Scientist: One lysine stands out on this target, peptidyl-tRNA hydrolase from Nosematidae, an enzyme that frees peptides from transfer RNA. It sits in a loop, and both chains of the starting antibody touch it. Here are the sequences.

Target: MKIVQYVFLRNDLKKFSKGALVAQACHSCVKAIEKFKNNVDTINYLKQIDDMHKVVLKIKQQDISDICEYFENNKIDYVTWVEQPENMITALSTRPYTEDTLHEHIEFIKKYKLF

Starting antibody, heavy-chain then light-chain: VH: QVQLTESGPGLVAPSQSLSITCTVSGFPLSKYFFHWVRQPPGKGLEWLVVIGRDGDADYNSALKSRLSISKDNSKSQVFLKMNSLQTDDTAMYYCARGLFMDYWGQGTTLTVSS VL: DIELTQSPATLSVTPGDSVSLSCRASQSVDINLHWYQQKSHESPRLLIKYASELMSGIPSRFSGSGSGTDFTLSINSVETEDFGMYFCQQGGSDTDTFGGGTKLEIK

Structure prediction before any mutation:
Amino acid sequence: MKIVQYVFLRNDLKKFSKGALVAQACHSCVKAIEKFKNNVDTINYLKQIDDMHKVVLKIKQQDISDICEYFENNKIDYVTWVEQPENMITALSTRPYTEDTLHEHIEFIKKYKLF
Amino acid sequence: QVQLTESGPGLVAPSQSLSITCTVSGFPLSKYFFHWVRQPPGKGLEWLVVIGRDGDADYNSALKSRLSISKDNSKSQVFLKMNSLQTDDTAMYYCARGLFMDYWGQGTTLTVSS
Amino acid sequence: DIELTQSPATLSVTPGDSVSLSCRASQSVDINLHWYQQKSHESPRLLIKYASELMSGIPSRFSGSGSGTDFTLSINSVETEDFGMYFCQQGGSDTDTFGGGTKLEIK
């Protein structure tokens, strides 16, 4: 069973270096794993650590509220990364999910282009 | 408390170079973006340059060949250099902290005159 | 570079009036448009980021709207401390640009 973590990374942070931007995605992924460490999908994801899968999607500042609202309304587990000192969301990550669990939400997720 | 203080030469002859320093205190310089912005007397704001946390810089396209920015995190100082000064470079020069310029210094006046 | 055109250049009002200041970009900046106030003999102060996000400590009579190329700063019931210059600034590219400013003055 394929287990995937979805990452939504800001593509409108034009002054961030490539390294700084990649770090934002890393922060959000690690935060999601820690927050949901007792979830069975997270446990299984980490048991298969050499085969872990991530999907990284492009978002803009204005997309964040829509994504958060959708995930809250559909009880999808996720985190946001708030970058300091700017105090702004730079990335969001779901916890790891089996593909079957998110099947009915794939249309929403595919609104956003691959990074 | 957050402080940004610009200091510079005040008066410079045409064709010379400008060197201005922004000295900061009350926060770690290394964590912030910094901008330089100027304002000619009685006129609007002109953005000059930004330096990122890792030292990458982006410059005003029209002035790029004459500008350079650098910083020294250990001294809490940001530096602006401008070459080939002309009288129309006369302005108030500000440093501003953060990606969104949420904190500004009080500025320092540069006059370019013979 | 992205040019920003602010209008009107000067806006004369009586305290208590409600006003709107315009900023137009030469190309889309999405919501990467920010508003600053500069009172006489002072440094600029950030009022609004991302077109509509009011900064902490700024009175709620200020609001911003717009996206793409057309943006508006609104002041509901102007107070005497609001007179001064207002600048828009775009951050949608690696270079920043300020508008020419709008002077808000007492009638």
């Amino acid at each position: 069973m394929k287990i995937v973590q979805y990452v939504f990374l800001r593509n409108d942070l034009k002054k961030f270096s490539k390294g700084a931007l990649v770090a934002q995605a890393c922060h959000s992924c690690v935060k999601a794993i820690e927050k949901f460490k007792n979830n069975v999908d997270t446990i299984n994801y980490l048991k298969q650590i050499d085969d872990m899968h991530k999907v990284v999607l492009k978002i803009k500042q204005q997309d964040i509220s829509d994504i958060c609202e959708y995930f809250e309304n559909n009880k999808i587990d996720y985190v946001t990364w708030v970058e300091q000192p700017e105090n702004m969301i730079t990335a969001l990550s779901t916890r790891p999910y089996t593909e079957d669990t998110l099947h009915e939400h794939i249309e929403f997720i595919k609104k956003y282009k691959l990074f | 408390q957050v402080q940004l203080t610009e200091s510079g030469p005040g008066l410079v002859a045409p064709s010379q170079s400008l060197s201005i320093t922004c000295t900061v205190s009350g926060f770690p310089l290394s964590k912030y973006f910094f901008h330089w912005v100027r304002q000619p007397p009685g006129k609007g704001l002109e953005w000059l340059v930004v330096i990122g946390r890792d030292g990458d810089a982006d410059y005003n396209s029209a002035l790029k060949s004459r500008l350079s920015i650098s910083k020294d995190n250990s001294k809490s100082q940001v530096f602006l250099k401008m070459n080939s000064l002309q009288t129309d470079d006369t302005a108030m020069y500000y440093c501003a902290r953060g990606l969104f310029m949420d904190y500004w210094g009080q500025g320092t006046t540069l006059t370019v005159s013979s | 570079d992205i040019e920003l055109t602010q209008s009107p250049a000067t806006l004369s009002v009586t305290p208590g009036d409600s006003v709107s200041l315009s900023c137009r970009a030469s190309q889309s900046v999405d919501i990467n448009l920010h508003w600053y106030q500069q009172k006489s003999h002072e440094s600029p102060r950030l009022l609004i980021k991302y077109a509509s996000e009011l900064m902490s400590g700024i009175p709620s009579r200020f609001s911003g709207s717009g996206s793409g190329t057309d943006f508006t700063l609104s002041i509901n019931s102007v107070e005497t401390e609001d007179f001064g210059m207002y600048f828009c600034q775009q951050g949608g590219s690696d270079t920043d640009t300020f508008g020419g400013g709008t002077k808000l003055e007492i009638k």

Scientist: That lysine is target K15, counting straight along each chain. What surrounds it?

Colleague: Heavy-chain F33, V50 and L99 lie against it, light-chain D96 forms a salt bridge with it, and the backbone of light-chain S93 hydrogen-bonds to it. Around that center, heavy-chain R53 pairs with target E83 and E86, and light-chain D30 pairs with target K60. All of this, poses and binding effects alike, is calculated from models; no experiment has tested it.

Scientist: The first step is a light-chain change in the framework, K to R at position 49. What happens?

Colleague: The change is predicted to improve binding, so it joins the working design. K49 made only slight contact with target E86, whereas the R49 side chain hydrogen-bonds to the backbone of target E86 and N87. Arginine has more hydrogen-bonding groups than lysine, which may be why it holds this stretch better. A few heavy-chain contacts also shift: F100 now reaches E86, while R53 loses a hydrogen bond to the backbone of Q84.

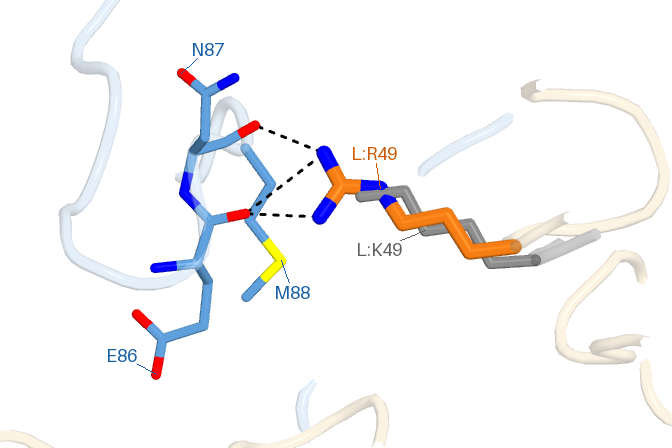
Light-chain K to R at position 49, beside target E86, N87 and M88, with the old side chain in gray, the new one in orange and the target in blue. Only one of the repeated predictions is pictured each time, with dashes for its possible hydrogen bonds; the description keeps to bonds found in a majority of the models.

Scientist: Next, heavy-chain V to L at position 50, in CDR-H2?

Colleague: Predicted affinity decreases sharply, and V50 stays. Both side chains rest against target K15, and the light-chain D94 backbone even gains a hydrogen bond to that lysine, so the contact list doesn't explain the drop. Leucine is larger than valine, so crowding is a possible cause.

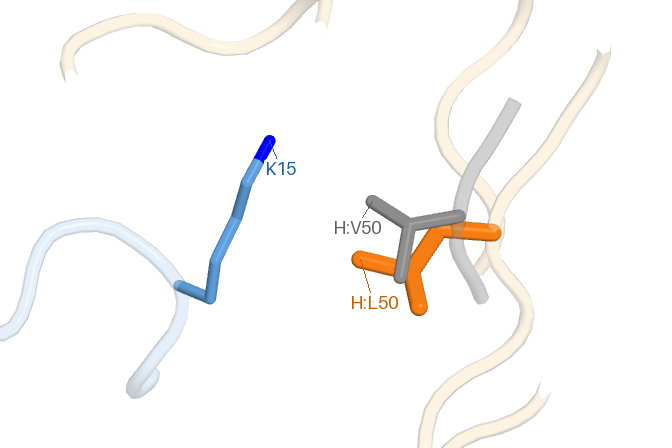
Heavy-chain V to L at position 50, beside target K15.

Scientist: The third step pairs two changes: heavy-chain F to Q at position 33, in CDR-H1, and light-chain D to S at position 30, in CDR-L1.

Colleague: Together they make a much poorer predicted binder, and neither is kept. F33 covered target K15 and F16; Q33 keeps only K15. D30 had a salt bridge with target K60; S30 has a hydrogen bond to Q62 instead. Heavy-chain D56 and D58 pick up salt bridges with K15, but L99 and the S93 backbone let go of it. Losing an aromatic and a charge pair could each hurt, and this step can't separate them.

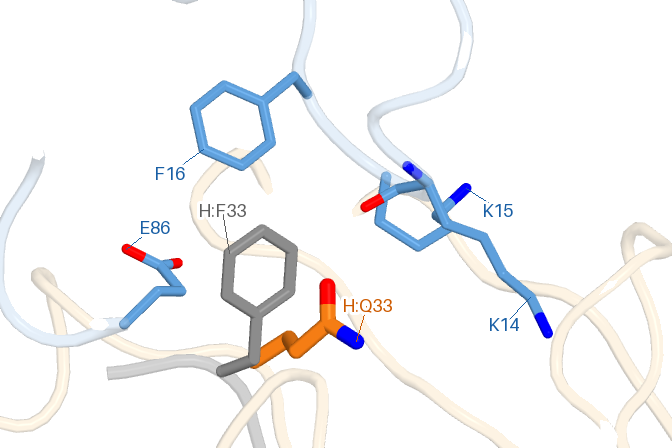
Heavy-chain F to Q at position 33, beside target K14, K15, F16 and E86.

Scientist: Back to light-chain position 49, now R to A?

Colleague: Binding is predicted to be strongly impaired, so R49 remains. Alanine makes no lasting contact with the target, and the hydrogen bonds to the backbone of E86 and N87 disappear. Its short, nonpolar side chain has nothing to replace them with. Nearby, heavy-chain F100 loses target M88 and light-chain Y50 loses its hydrogen bond to target R10.

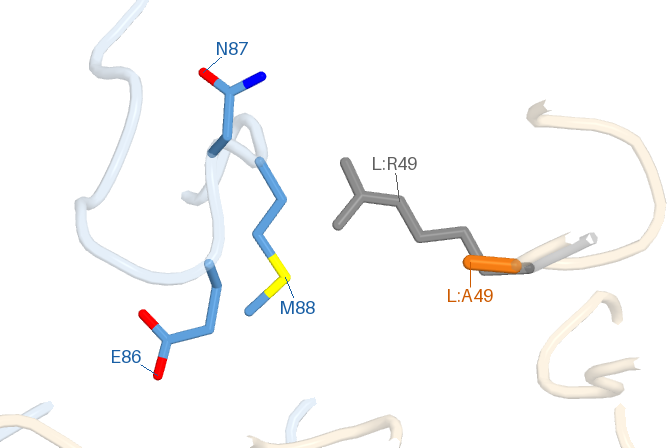
Light-chain R to A at position 49, beside target E86, N87 and M88.

Scientist: Then two at once: heavy-chain F to P at position 33 and light-chain R to Y at position 49?

Colleague: The pair is a far poorer predicted binder, and the working design is unchanged. The model doesn't settle on a trustworthy placement for this variant, so no new contacts can be read from it. What is at stake is clear from before: F33 against K15 and F16, and R49 bonded to the E86 and N87 backbone. Proline lacks the aromatic ring and tyrosine the positive charge, but the blame can't be divided.

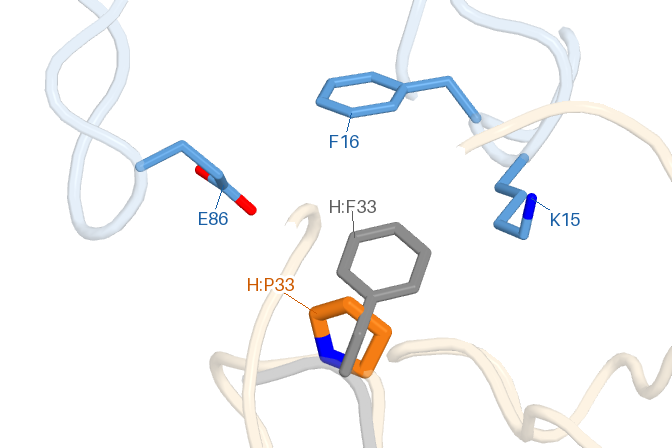
Heavy-chain F to P at position 33, laid onto the earlier design's pose beside target K15, F16 and E86.

Scientist: What about heavy-chain D to Q at position 54, in CDR-H2?

Colleague: Predicted affinity decreases, and D54 is retained. Either residue hydrogen-bonds to target S17, so the contacts alone don't account for the loss. Glutamine is longer and uncharged, and one of those differences may matter.

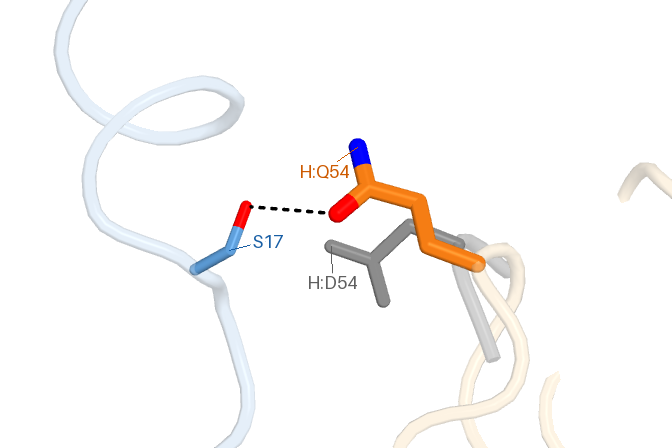
Heavy-chain D to Q at position 54, beside target S17.

Scientist: And heavy-chain F to I at position 100, in CDR-H3?

Colleague: This one is predicted to impair binding badly; F100 stays. The phenylalanine lay against target E86 and M88, while I100 finds no stable partner. Isoleucine is smaller and has no ring, which probably leaves that surface uncovered. Light-chain Y50 also loses its hydrogen bond to target R10, though heavy-chain K31 gains contact with P85.

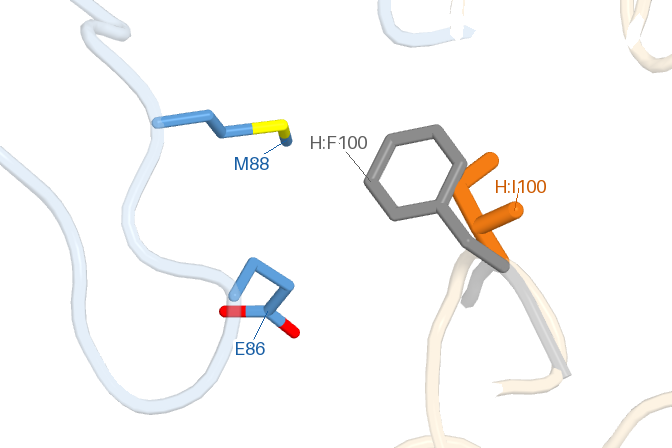
Heavy-chain F to I at position 100, beside target E86 and M88.

Scientist: Now light-chain G to Q at position 91, in CDR-L3?

Colleague: It is a poorer predicted binder, so the glycine is kept. G91 only grazed target K15, and Q91 does little more, grazing K14 as well. Around it, the hydrogen bond from the S93 backbone to K15 is lost, one from the D94 backbone appears, and heavy-chain D58 gains a salt bridge with K15. Adding a side chain where there was none may disturb the loop.

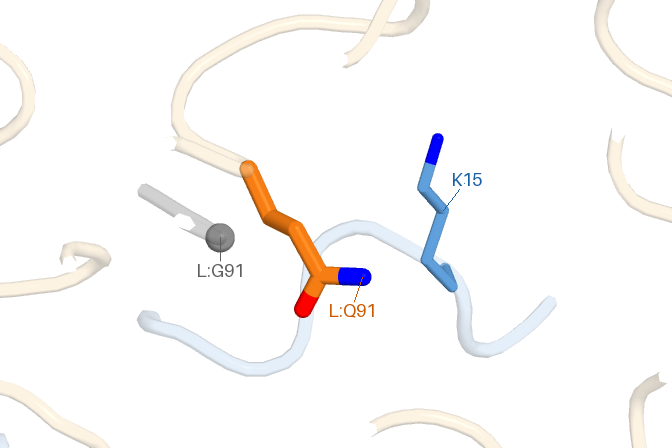
Light-chain G to Q at position 91, beside target K15.

Scientist: Heavy-chain L to I at position 99, in CDR-H3?

Colleague: Predicted affinity falls steeply, and L99 stays. In the working design it sits against target K15 and E86. The model of I99 is too uncertain to say what replaces that. The two residues are equally large and similarly greasy, so the difference may lie in side-chain shape.

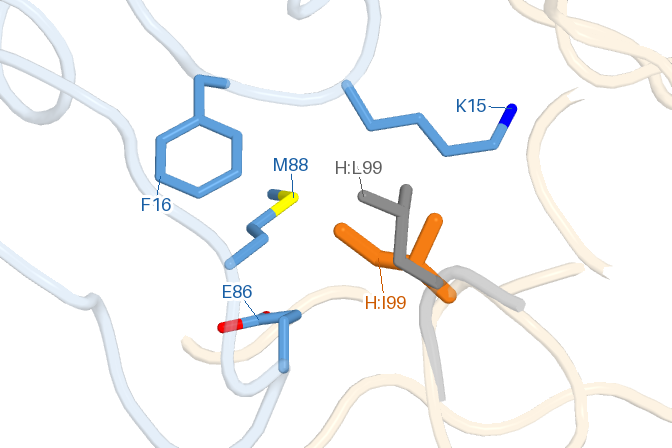
Heavy-chain L to I at position 99, beside target K15, F16, E86 and M88.

Scientist: The next step changes two light-chain neighbors, R to H at position 49 and Y to R at position 50, in CDR-L2.

Colleague: As a pair they are predicted to impair binding, and neither is adopted. H49 has no lasting contact, so the hydrogen bonds to the E86 and N87 backbone are gone. Y50 had bonded to target R10 and lain against Q61; R50 merely skims E86, N87 and M88. Light-chain D30 also loses its salt bridge with K60. Arginine facing a target arginine is a plausible cost, but the two changes can't be told apart.

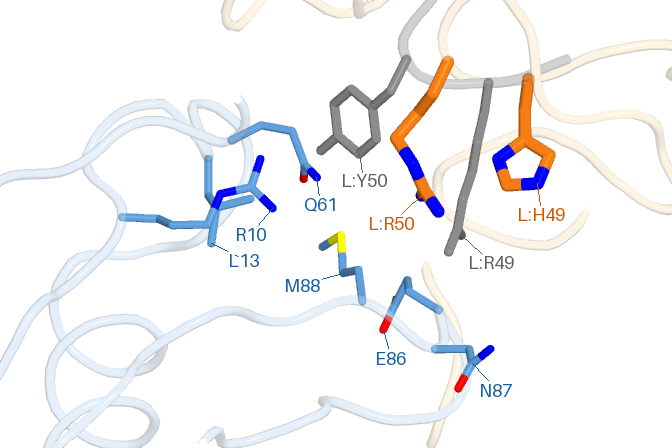
Light-chain R to H at position 49 and Y to R at position 50, beside target R10, L13, Q61, E86, N87 and M88.

Scientist: Heavy-chain Y to R at position 32, in CDR-H1?

Colleague: A much poorer predicted binder, so Y32 remains. The tyrosine lies against target P85. No reliable position emerges for R32, so its contacts are unknown. Swapping an aromatic ring for a charged chain probably gives up a good match for proline.

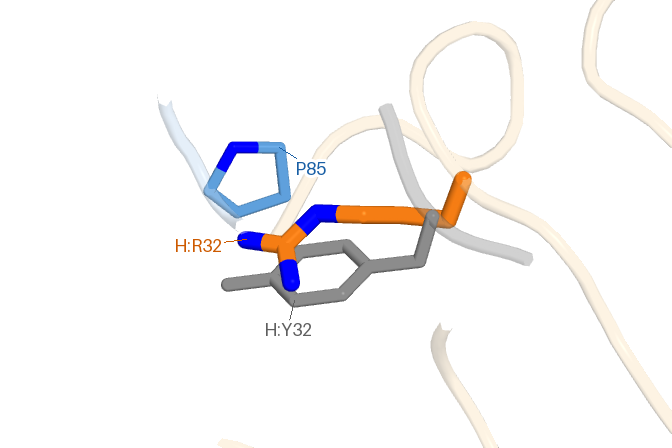
Heavy-chain Y to R at position 32, beside target P85.

Scientist: Another pair: heavy-chain D to Y at position 58, in CDR-H2, and light-chain Y to K at position 50?

Colleague: Predicted affinity is essentially unchanged, and the working design keeps D58 and Y50. D58 hardly met target K15, while Y58 lies against it. At light-chain position 50, lysine still covers Q61 but replaces the hydrogen bond to target R10 with a like charge nearby. A gain at one site may offset a cost at the other, though this step can't show that.

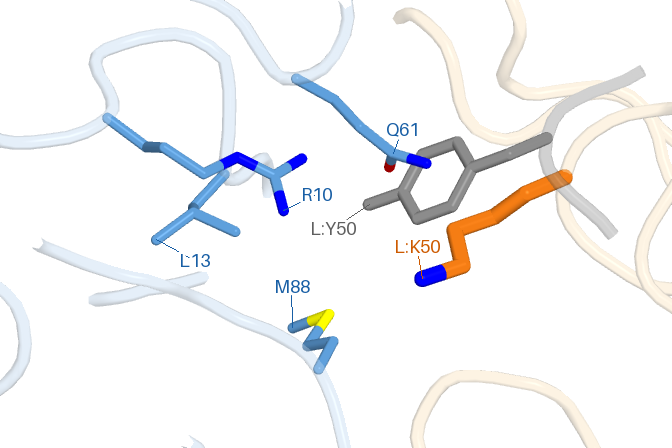
Light-chain Y to K at position 50, beside target R10, L13, Q61 and M88.

Scientist: Then heavy-chain F to Y at position 33 together with heavy-chain L to F at position 99?

Colleague: Binding is predicted to be much weaker, and both original residues stay. F33 holds K15 and F16, and L99 holds K15 and E86. The new pose isn't dependable, so the fate of those contacts is open. Each change adds size in a spot close to K15, which may be too much, but the pair leaves the share of each unknown.

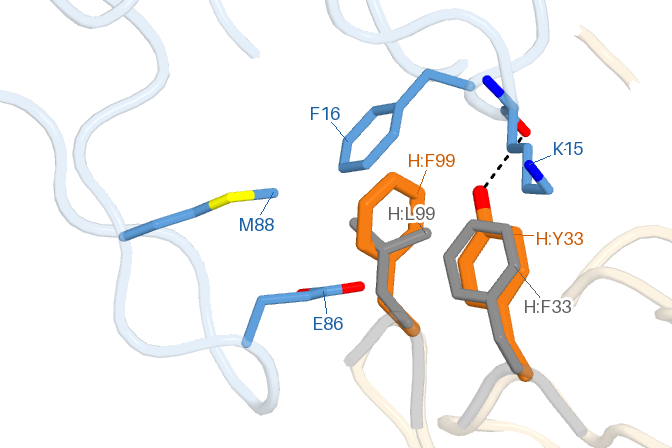
Heavy-chain F to Y at position 33 and L to F at position 99, beside target K15, F16, E86 and M88.

Scientist: Light-chain position 49 once more, R to Q on its own?

Colleague: Predicted affinity decreases, so R49 is kept. Q49 settles on no target residue, and the bonds to the E86 and N87 backbone vanish. Glutamine is polar but shorter and uncharged, so it may not reach or hold as arginine does. Heavy-chain L99 gains M88, while F100 loses E86.

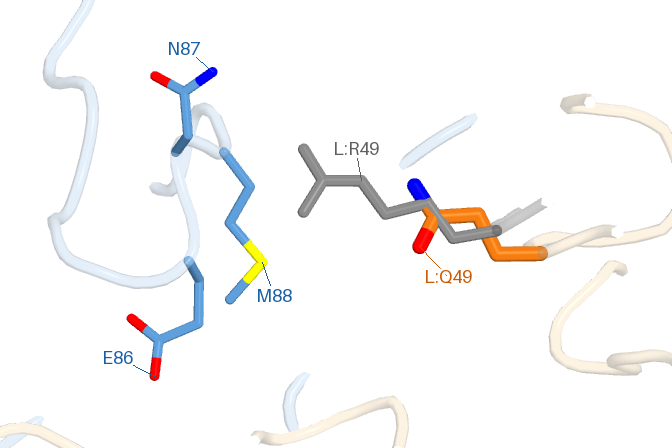
Light-chain R to Q at position 49, beside target E86, N87 and M88.

Scientist: Light-chain N to D at position 32, in CDR-L1?

Colleague: This is a better predicted binder, and D32 enters the working design. The contacts don't say why: both N32 and D32 only brush target D12. Two acids close together would usually be unfavorable, so the gain remains unexplained.

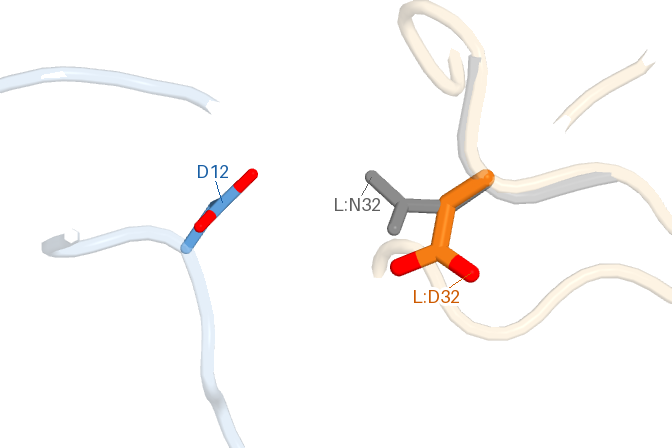
Light-chain N to D at position 32, beside target D12.

Scientist: Next, heavy-chain F to T at position 100 with light-chain Y to R at position 50?

Colleague: The pair is predicted to impair binding, and the working design stands. T100 loses F100's contacts with E86 and M88. R50 gives up target R10 and Q61 for a hydrogen bond to the backbone of E86, while neighboring R49 keeps E86 but drops N87. Light-chain D30 trades its K60 salt bridge for a spot near D12, a like charge. Threonine is small and has no ring, so it likely covers less, but the loss can't be pinned on either change.

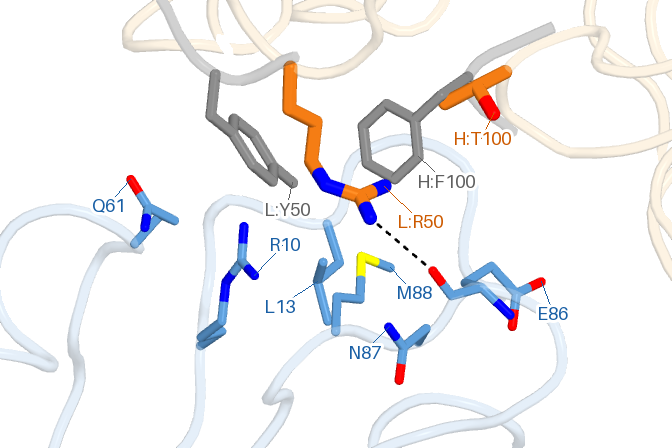
Heavy-chain F to T at position 100 and light-chain Y to R at position 50, beside target R10, L13, Q61, E86, N87 and M88.

Scientist: Heavy-chain F to H at position 33, with light-chain Y to G at position 50?

Colleague: Together they give a poorer predicted binder, and neither is carried forward. H33 exchanges F33's cover of K15 and F16 for a side-chain hydrogen bond to the K15 backbone. G50, with no side chain, loses both R10 and Q61. Heavy-chain R53 regains its bond to the Q84 backbone, evidently not enough to compensate. Which change costs more is unknown.

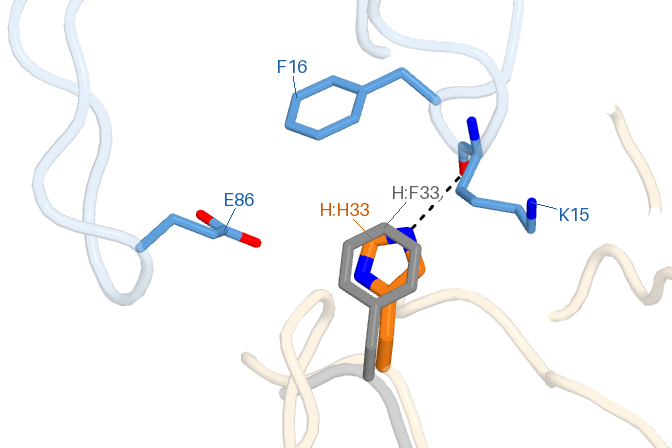
Heavy-chain F to H at position 33, beside target K15, F16 and E86.

Scientist: And heavy-chain D to F at position 58, with light-chain D to T at position 94, in CDR-L3?

Colleague: The pair is predicted to improve binding, and both changes enter the working design. D58 and D94 had only light contact with the target's lysines; F58 now lies against K15 and T94 against K14. Both changes remove an acid near a lysine, so closer side-chain cover may count for more here than opposite charge. The share of each is unresolved.

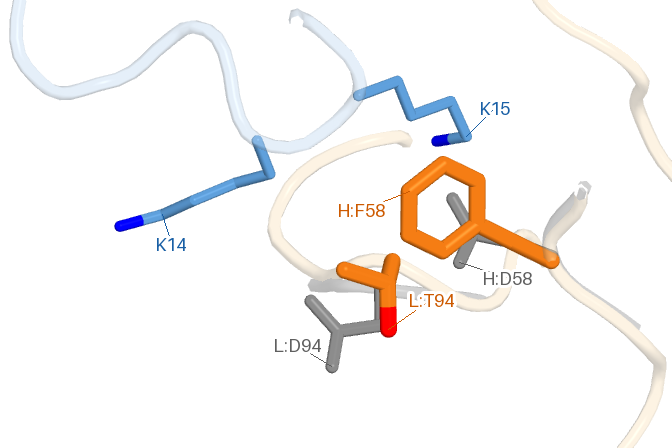
Heavy-chain D to F at position 58 and light-chain D to T at position 94, beside target K14 and K15.

Scientist: So where does the working design end up?

Colleague: It is the best of the series, predicted to bind far better than the start. It carries heavy-chain F58 and light-chain D32, R49 and T94.

Final design, heavy-chain then light-chain: VH: QVQLTESGPGLVAPSQSLSITCTVSGFPLSKYFFHWVRQPPGKGLEWLVVIGRDGDAFYNSALKSRLSISKDNSKSQVFLKMNSLQTDDTAMYYCARGLFMDYWGQGTTLTVSS VL: DIELTQSPATLSVTPGDSVSLSCRASQSVDIDLHWYQQKSHESPRLLIRYASELMSGIPSRFSGSGSGTDFTLSINSVETEDFGMYFCQQGGSTTDTFGGGTKLEIK

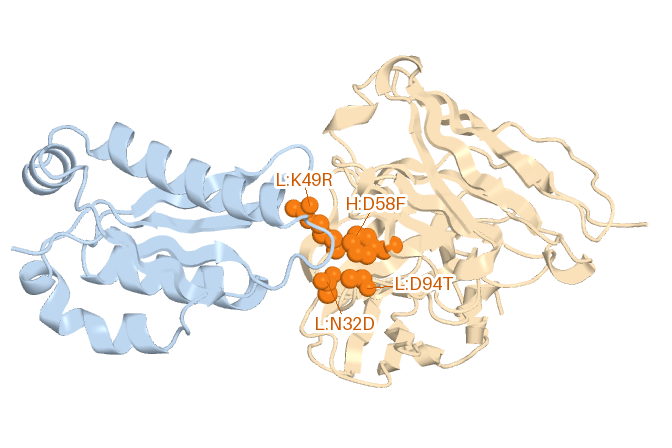
The whole final complex, with the target in pale blue, the binder in pale orange and the side chains that differ from the start as orange spheres.

Scientist: What does this target want from a binder, then?

Colleague: The predictions favor close cover of target K15. Heavy-chain V50 and L99 look exacting, since even the similar residues L and I, respectively, cost a lot. F33 seems best left as phenylalanine, though every replacement there came with a second change. At heavy-chain position 58 an aromatic reaches K15, and phenylalanine was part of an improving pair.

Scientist: And around the lysine?

Colleague: An aromatic is favored at heavy-chain position 32, against P85, and at position 100, against E86 and M88. Light-chain position 49 wants arginine, whose side chain bonds to the E86 and N87 backbone; K, A and Q are all predicted to be poorer there. Y50 on the light chain suits R10 and Q61, but it was only changed alongside other residues, and one pair with lysine was neutral. Keep heavy-chain D54 and light-chain G91. The salt bridges from heavy-chain R53 and light-chain D96 are worth preserving, though neither residue was varied; D30's was lost only in combinations.

Scientist: What should be avoided?

Colleague: Small or ringless side chains at heavy-chain position 100, arginine at heavy-chain position 32, and extra bulk at heavy-chain position 50 or light-chain position 91. Nor should charge matching be the only guide: D32 helps in the predictions despite sitting near target D12, for reasons the contacts don't reveal.